User: The target is a thioredoxin domain-containing protein from Actinomycetota.

Target sequence: MKRVAIAVAVLLLAGCSSPSEKVAGQVVSCESISSSTTENSLVLECLDGGVGASIDSIKGLAVINVWASWCTQCKEEMPILRSFYEKAQDKLLFIGVDVEEASIEDGRKFVENYGITWPNLFDSDGRSRAYFGMGVPVTWFIAADGSVAYKHIGIIKSEKQLISLTSKHLGIEI

Starting minibinder: QDPPLTPKEEEEAKEIFELHFEFLDAGAEKGQGSPKRFAPAPLFLRLAKKYPNLYRKTYREYKARQ

Predicted complex (target, then binder):
Amino acid sequence: MKRVAIAVAVLLLAGCSSPSEKVAGQVVSCESISSSTTENSLVLECLDGGVGASIDSIKGLAVINVWASWCTQCKEEMPILRSFYEKAQDKLLFIGVDVEEASIEDGRKFVENYGITWPNLFDSDGRSRAYFGMGVPVTWFIAADGSVAYKHIGIIKSEKQLISLTSKHLGIEI
Amino acid sequence: QDPPLTPKEEEEAKEIFELHFEFLDAGAEKGQGSPKRFAPAPLFLRLAKKYPNLYRKTYREYKARQ
């Protein structure tokens, strides 16, 4: 009887292949995003339907995460991004960019289901493809002077990795 | 056996293929520390399936420039 209980506990511990968990999030305004807009700016609308920003001219320290609602790898990294955001939100601007959606509602549902509480821009027509590339997720690090300090392609594997990249490329200790 | 394309459609498809190849190289395990772990854009997948000959030609030309 005690050995059966131990086997059940071992199986529960081995369940680390669980799918991404849903966590309540909120689609927020993009008013916190500071950018410079010119005629050549890459202007994206806000996922909430309000005023957006120029994603290629962000002012200040920022981390940009490019994602899509159908992206399994994007879902897998959300627990890492949420934990990072809790610690980083007072030290830098954290910006999502929702791309390659069939509809804006799919992007909004993803935000609400995966615990996203940071502002997100929305690419309705693929205008960001030449800037970010043709795949997700992508995580970019924007220096204080607005330059792109580093481009991370693909999933962030751990919070330790994201903190290390932030320290290395932005000089910010999370 | 690609369906007919206008010159504009051909140039647009080539642009999408090249953006994907550039992104794939940026994320590929070519001695970089970051493993590939991304999902391709659906538009790329659709165009590559619809125009396999243009895809292959564009890939050959892209690789020749490496």
């Amino acid at each position: 009887m005690k050995r059966v209980a131990i086997a059940v506990a071992v199986l529960l511990l081995a369940g680390c292949s669980s799918p991404s968990e849903k966590v309540a999030g909120q689609v927020v305004s993009c008013e916190s995003i500071s950018s410079s807009t010119t005629e050549n700016s890459l202007v994206l609308e806000c996922l909430d339907g309000g005023v957006g920003a120029s994603i290629d001219s962000i002012k200040g320290l920022a981390v940009i995460n490019v994602w899509a609602s159908w992206c399994t790898q994007c879902k897998e990294e959300m627990p890492i991004l949420r934990s990072f955001y809790e610690k980083a939100q007072d030290k830098l601007l954290f910006i999502g960019v929702d791309v390659e959606e069939a509809s804006i509602e799919d992007g909004r549902k993803f935000v609400e289901n995966y615990g996203i509480t940071w502002p997100n821009l929305f690419d309705s027509d693929g205008r960001s493809r030449a800037y970010f590339g043709m795949g997700v997720p992508v995580t970019w690090f924007i220096a204080a002077d607005g330059s792109v300090a580093y481009k991370h392609i693909g999933i962030i594997k751990s919070e330790k990795q994201l903190i290390s990249l932030t320290s290395k490329h932005l000089g910010i200790e999370i | 056996q690609d369906p007919p394309l206008t010159p504009k459609e051909e140039e647009e498809a080539k642009e999408i293929f090249e953006l994907h190849f550039e992104f794939l190289d940026a994320g590929a395990e070519k001695g970089q520390g970051s493993p590939k772990r991304f999902a391709p854009a659906p538009l790329f997948l659709r165009l590559a399936k619809k125009y396999p000959n243009l895809y292959r030609k564009t890939y050959r030309e892209y690789k020749a420039r490496q």

Reply: Every structure and binding effect described here is computed rather than measured.

User: The binder's loop residue F38 hydrogen-bonds through its backbone to target Q73. Does F38E retain, exceed or fall short of the starting design's binding?

Reply: It is predicted to fall far short. No reliable bound arrangement emerges, so its contacts are unknown. A charge probably suits this largely nonpolar part of the target poorly.

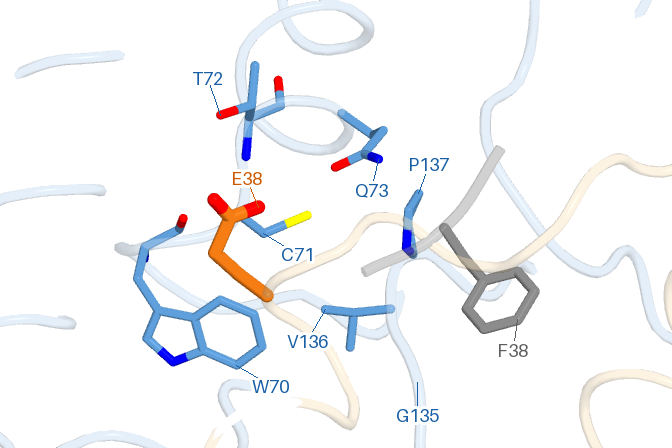
F38E is overlaid on the earlier pose near target Q73, V136 and P137, with the old side chain gray, the new one orange and target residues blue. Dashes in these pictures mark polar contacts in a single prediction; a bond that most other predictions lack is treated as absent in the text.

User: Loop residue R37 rests against target I155, and their backbones share a hydrogen bond. Is R37N going to bind worse?

Reply: No, better in the prediction, and it becomes the running best. N37 keeps both interactions, while binder Q32 gains contact with target H152 and I153. The shorter, neutral side chain may let the loop settle closer.

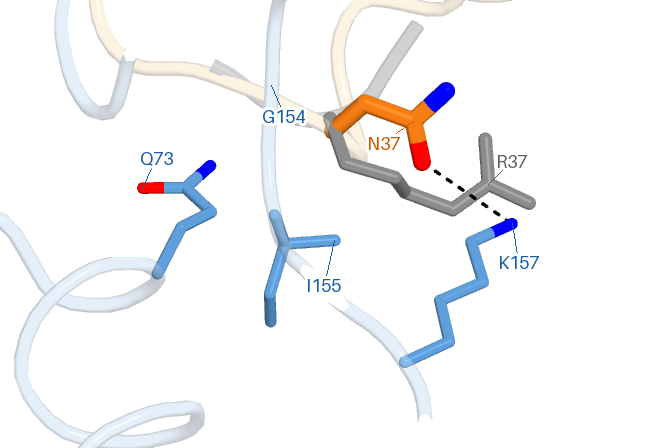
R37N is shown with target G154, I155 and K157.

User: A26, in the first helix, only grazes target I153. What is the expected outcome of A26L?

Reply: Probably unchanged binding, so A26 stays. Leucine reaches I153 and binder K30 meets target K151, but binder Q32 and N37 lose their packing against target H152 and I155, respectively. The gains and losses may cancel.

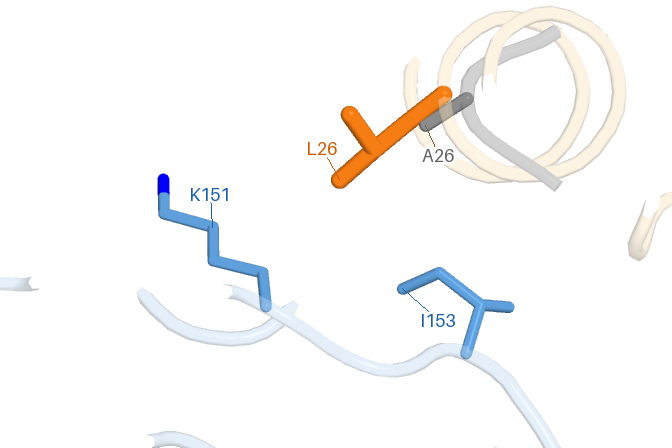
A26L is shown with target K151 and I153.

User: Loop residue A39 lies against target W70 and pairs its backbone with that of target V136. Relative to the running best, is A39M tighter or looser?

Reply: Far looser, by prediction, with no dependable placement on the target. The backbone pairing likely leaves little room for a long side chain.

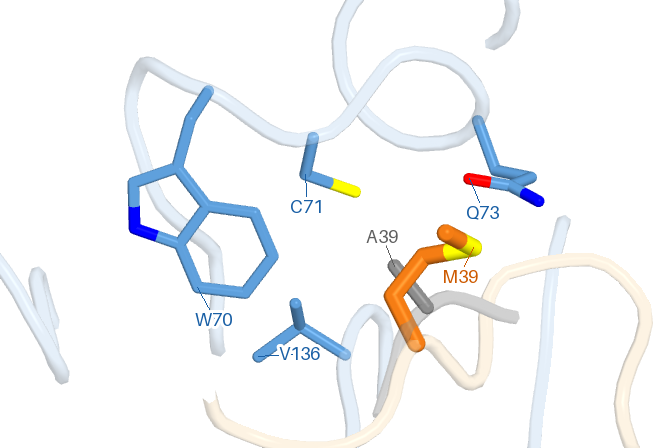
A39M is overlaid on the earlier pose beside target W70, C71 and V136.

User: K30, in the first helix, brushes target Y150 and K151. How does K30G compare with the running best?

Reply: It retains the predicted binding and is not carried forward. Glycine makes no lasting target contact, suggesting that lysine contributes little here.

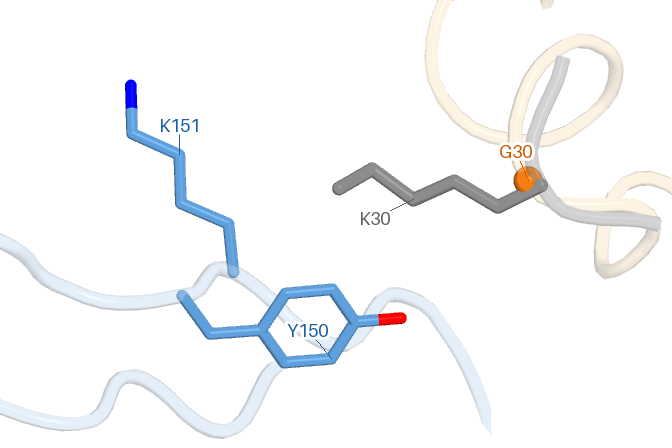
K30G is shown with target Y150 and K151.

User: L19, on the same helix, sits against target R129, A130 and M134. Will L19Q bind worse?

Reply: Yes, modelled binding is worse. Glutamine keeps A130 and M134 but loses R129. Binder Q32 also leaves target H152, though binder P42 gains target E100. A polar amide probably covers this patch less well than leucine's hydrocarbon.

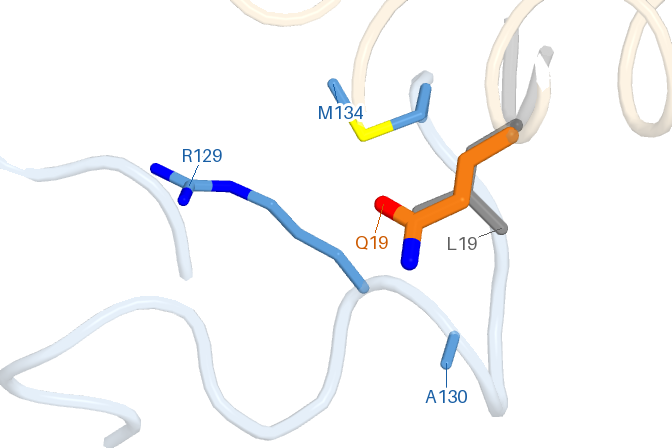
L19Q is shown with target R129, A130 and M134.

User: Q1, at the binder's N-terminus, has no persistent target contact. What is expected of Q1N?

Reply: Probably unchanged binding, and Q1 stays. Asparagine does not engage the target either, which likely explains the indifference.

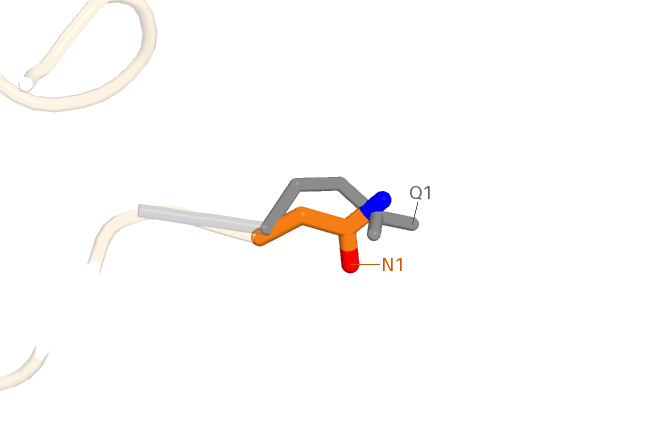
Q1N is shown with no target residue near enough to draw.

User: Back at A39, with its contacts to target W70 and V136, is the A39F variant tighter or looser?

Reply: It is computed to be much looser, and no trustworthy complex forms. A rigid ring plausibly crowds the site, as methionine may.

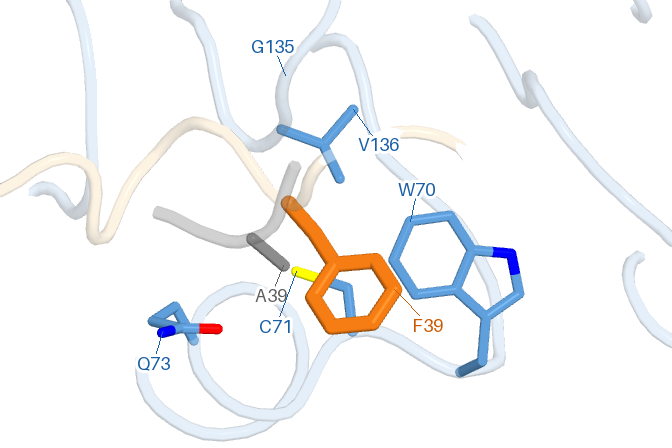
A39F is overlaid on the earlier pose near target W70, G135 and V136.

User: Does F38M, at the residue whose backbone bonds to target Q73, match, exceed or fall short of the running best?

Reply: It roughly matches it in predicted binding, so F38 stays. Methionine keeps the bond and touches target I153. Binder I16 gains target R129, binder A26 gains target I153, and binder L19 loses target A130. Binder F23 trades target G133 and V138 for V136. A flexible hydrophobic side chain seems able to replace the ring, with some repacking.

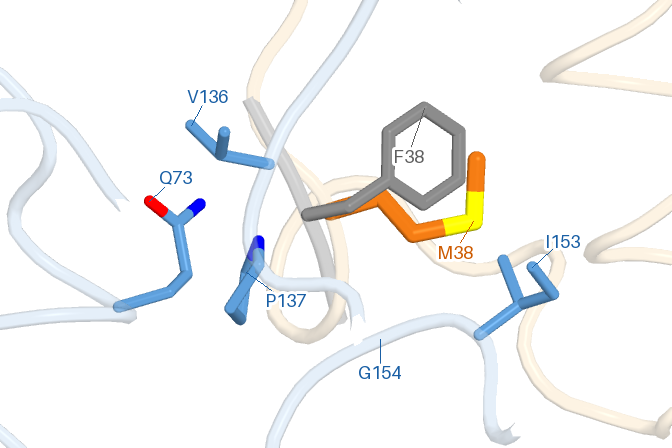
F38M is shown with target Q73, P137 and I153.

User: A39Y puts tyrosine where alanine meets target W70 and V136. Is it going to bind worse?

Reply: Yes, far worse by prediction. Tyrosine keeps both interactions, and binder N37 stops packing against target I155. That hardly explains so large a drop, but every bulky replacement tried for A39 fares badly, which suggests a size limit.

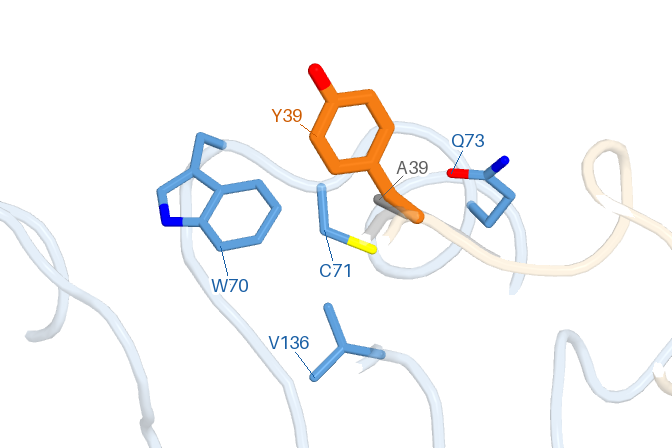
A39Y is shown with target W70, Q73 and V136.

User: Loop residue A41 touches target E100 and M134, pairing backbones with the latter. What is the expected outcome of A41S?

Reply: Probably improved binding, making R37N+A41S the running best. Serine keeps the M134 interactions and hydrogen-bonds to E100. Binder P42 also reaches E100, while binder N37 loses its packing on target I155. The likely benefit is a small hydroxyl that gives the carboxylate a partner without disturbing the backbone.

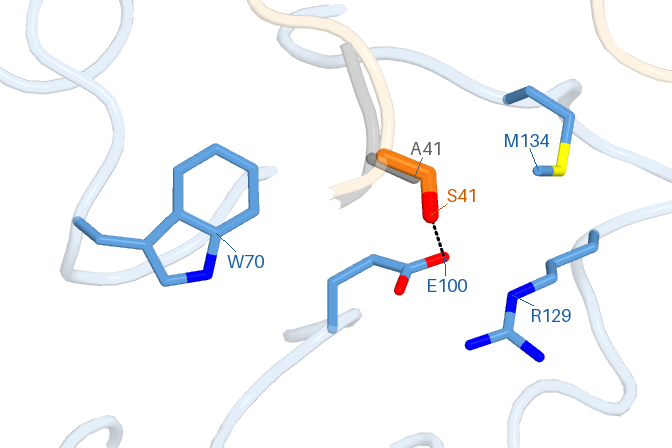
A41S is shown with target W70, E100 and M134.

User: Loop residue Q32 now hydrogen-bonds to target H152 and the backbone of target I153, which it also leans on. Is Q32M tighter or looser?

Reply: Neither; predicted affinity is about level, and Q32 stays. Methionine gives up the hydrogen bonds and lies against target I153 and G154, so nonpolar contact may compensate.

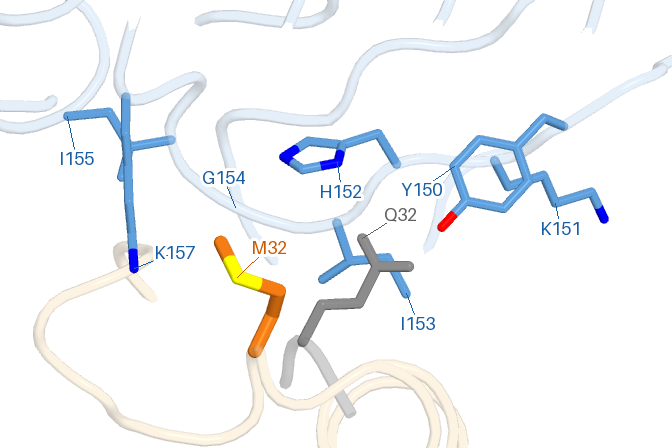
Q32M is shown with target H152, I153 and G154.

User: P42, in the second helix, contacts target W70 and E100. How does P42Y measure up to the running best?

Reply: Its computed binding falls short. Tyrosine still meets W70, and its backbone hydrogen-bonds to E100 in place of the packing there. Proline's rigidity may help hold the neighboring loop in shape.

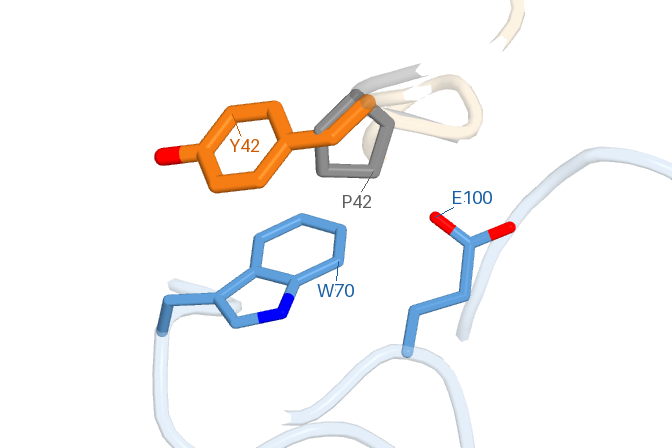
P42Y is shown with target W70 and E100.

User: R46, also in the second helix, makes no sustained target contact. Will R46K bind worse?

Reply: No, about equally in the prediction, so R46 remains. Lysine keeps the charge and likewise stays off the target, so presumably little changes.

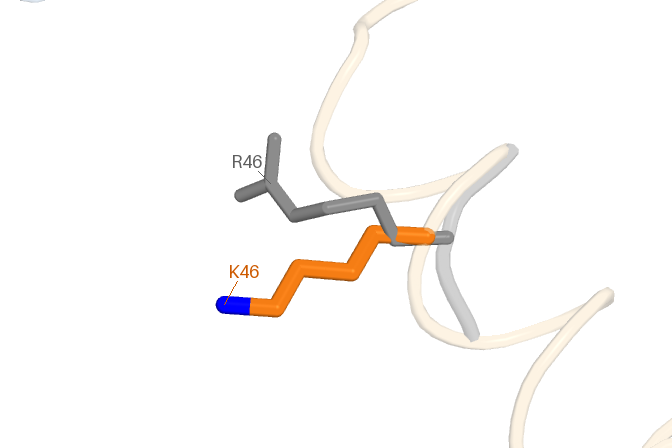
R46K is shown with no target residue within drawing range.

User: What should I expect from F38L, at the loop position whose backbone bonds to target Q73?

Reply: Probably diminished binding, according to the prediction. Leucine keeps that bond, but binder K36 loses its own backbone bond to Q73. Since methionine is tolerated, shape seems to matter alongside hydrophobicity: branched leucine may support the loop less well.

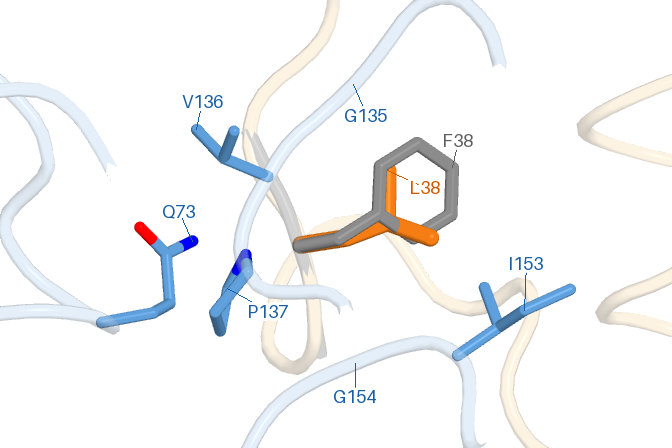
F38L is shown with target Q73, V136 and P137.

User: In the running best, helix residue K30 just skims target K151. Is K30Q tighter or looser?

Reply: Tighter, as modelled, and the swap is kept. Glutamine hydrogen-bonds to target Y150 and the backbones of K151 and I153, and also packs against I153. Binder A26 reaches I153 too, and binder Q32 adds hydrogen bonds to target K157 and the I155 backbone. Glycine made little difference here, so the gain probably comes from the amide's bonds more than from removing a charge.

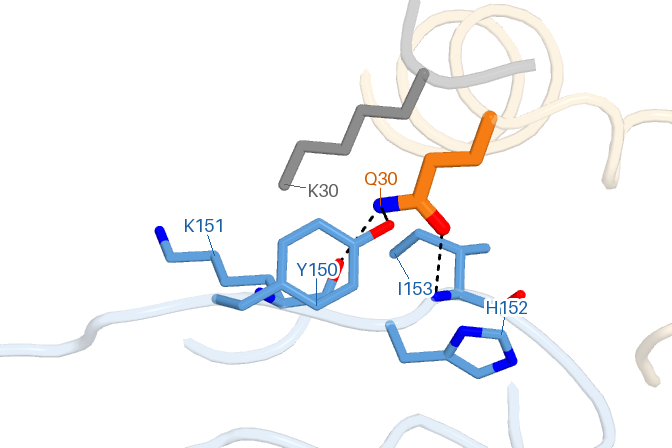
K30Q is shown with target Y150, K151 and I153.

User: Which design is best overall?

Reply: K30Q+R37N+A41S, which is predicted to bind far better than the start and has a confidently modelled interface.

Its sequence: QDPPLTPKEEEEAKEIFELHFEFLDAGAEQGQGSPKNFAPSPLFLRLAKKYPNLYRKTYREYKARQ

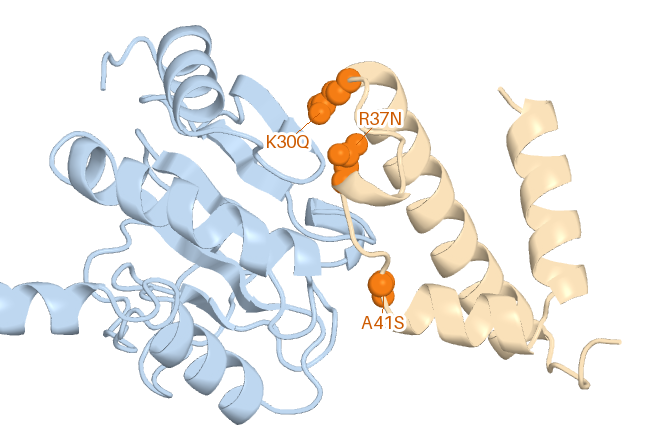
The whole final complex shows the target in pale blue and the binder in pale orange, with the K30Q+R37N+A41S side chains as orange spheres.

User: What does this target want from a binder?

Reply: The predictions favor a mostly hydrophobic helix face, with binder I16, L19, H20 and F23 gathered around target M134, and leucine preferred to glutamine at 19. Further along, they favor glutamine at binder position 30 to hydrogen-bond with the target strand from Y150 to I153. Binder Q32 extends that network, although methionine does as well in the variant that still has K30.

In the loop, binder positions 37, 39 and 41 pair backbones with target I155, V136 and M134. The favored side chains are asparagine at 37, phenylalanine or methionine at 38, small alanine at 39, serine at 41 facing target E100, and proline at 42 against target W70.

The predictions argue most strongly against bulk at binder position 39 and glutamate at 38, and also against leucine at 38 and tyrosine at 42. Conservative swaps away from the interface, at 1 and 46, offer no expected gain.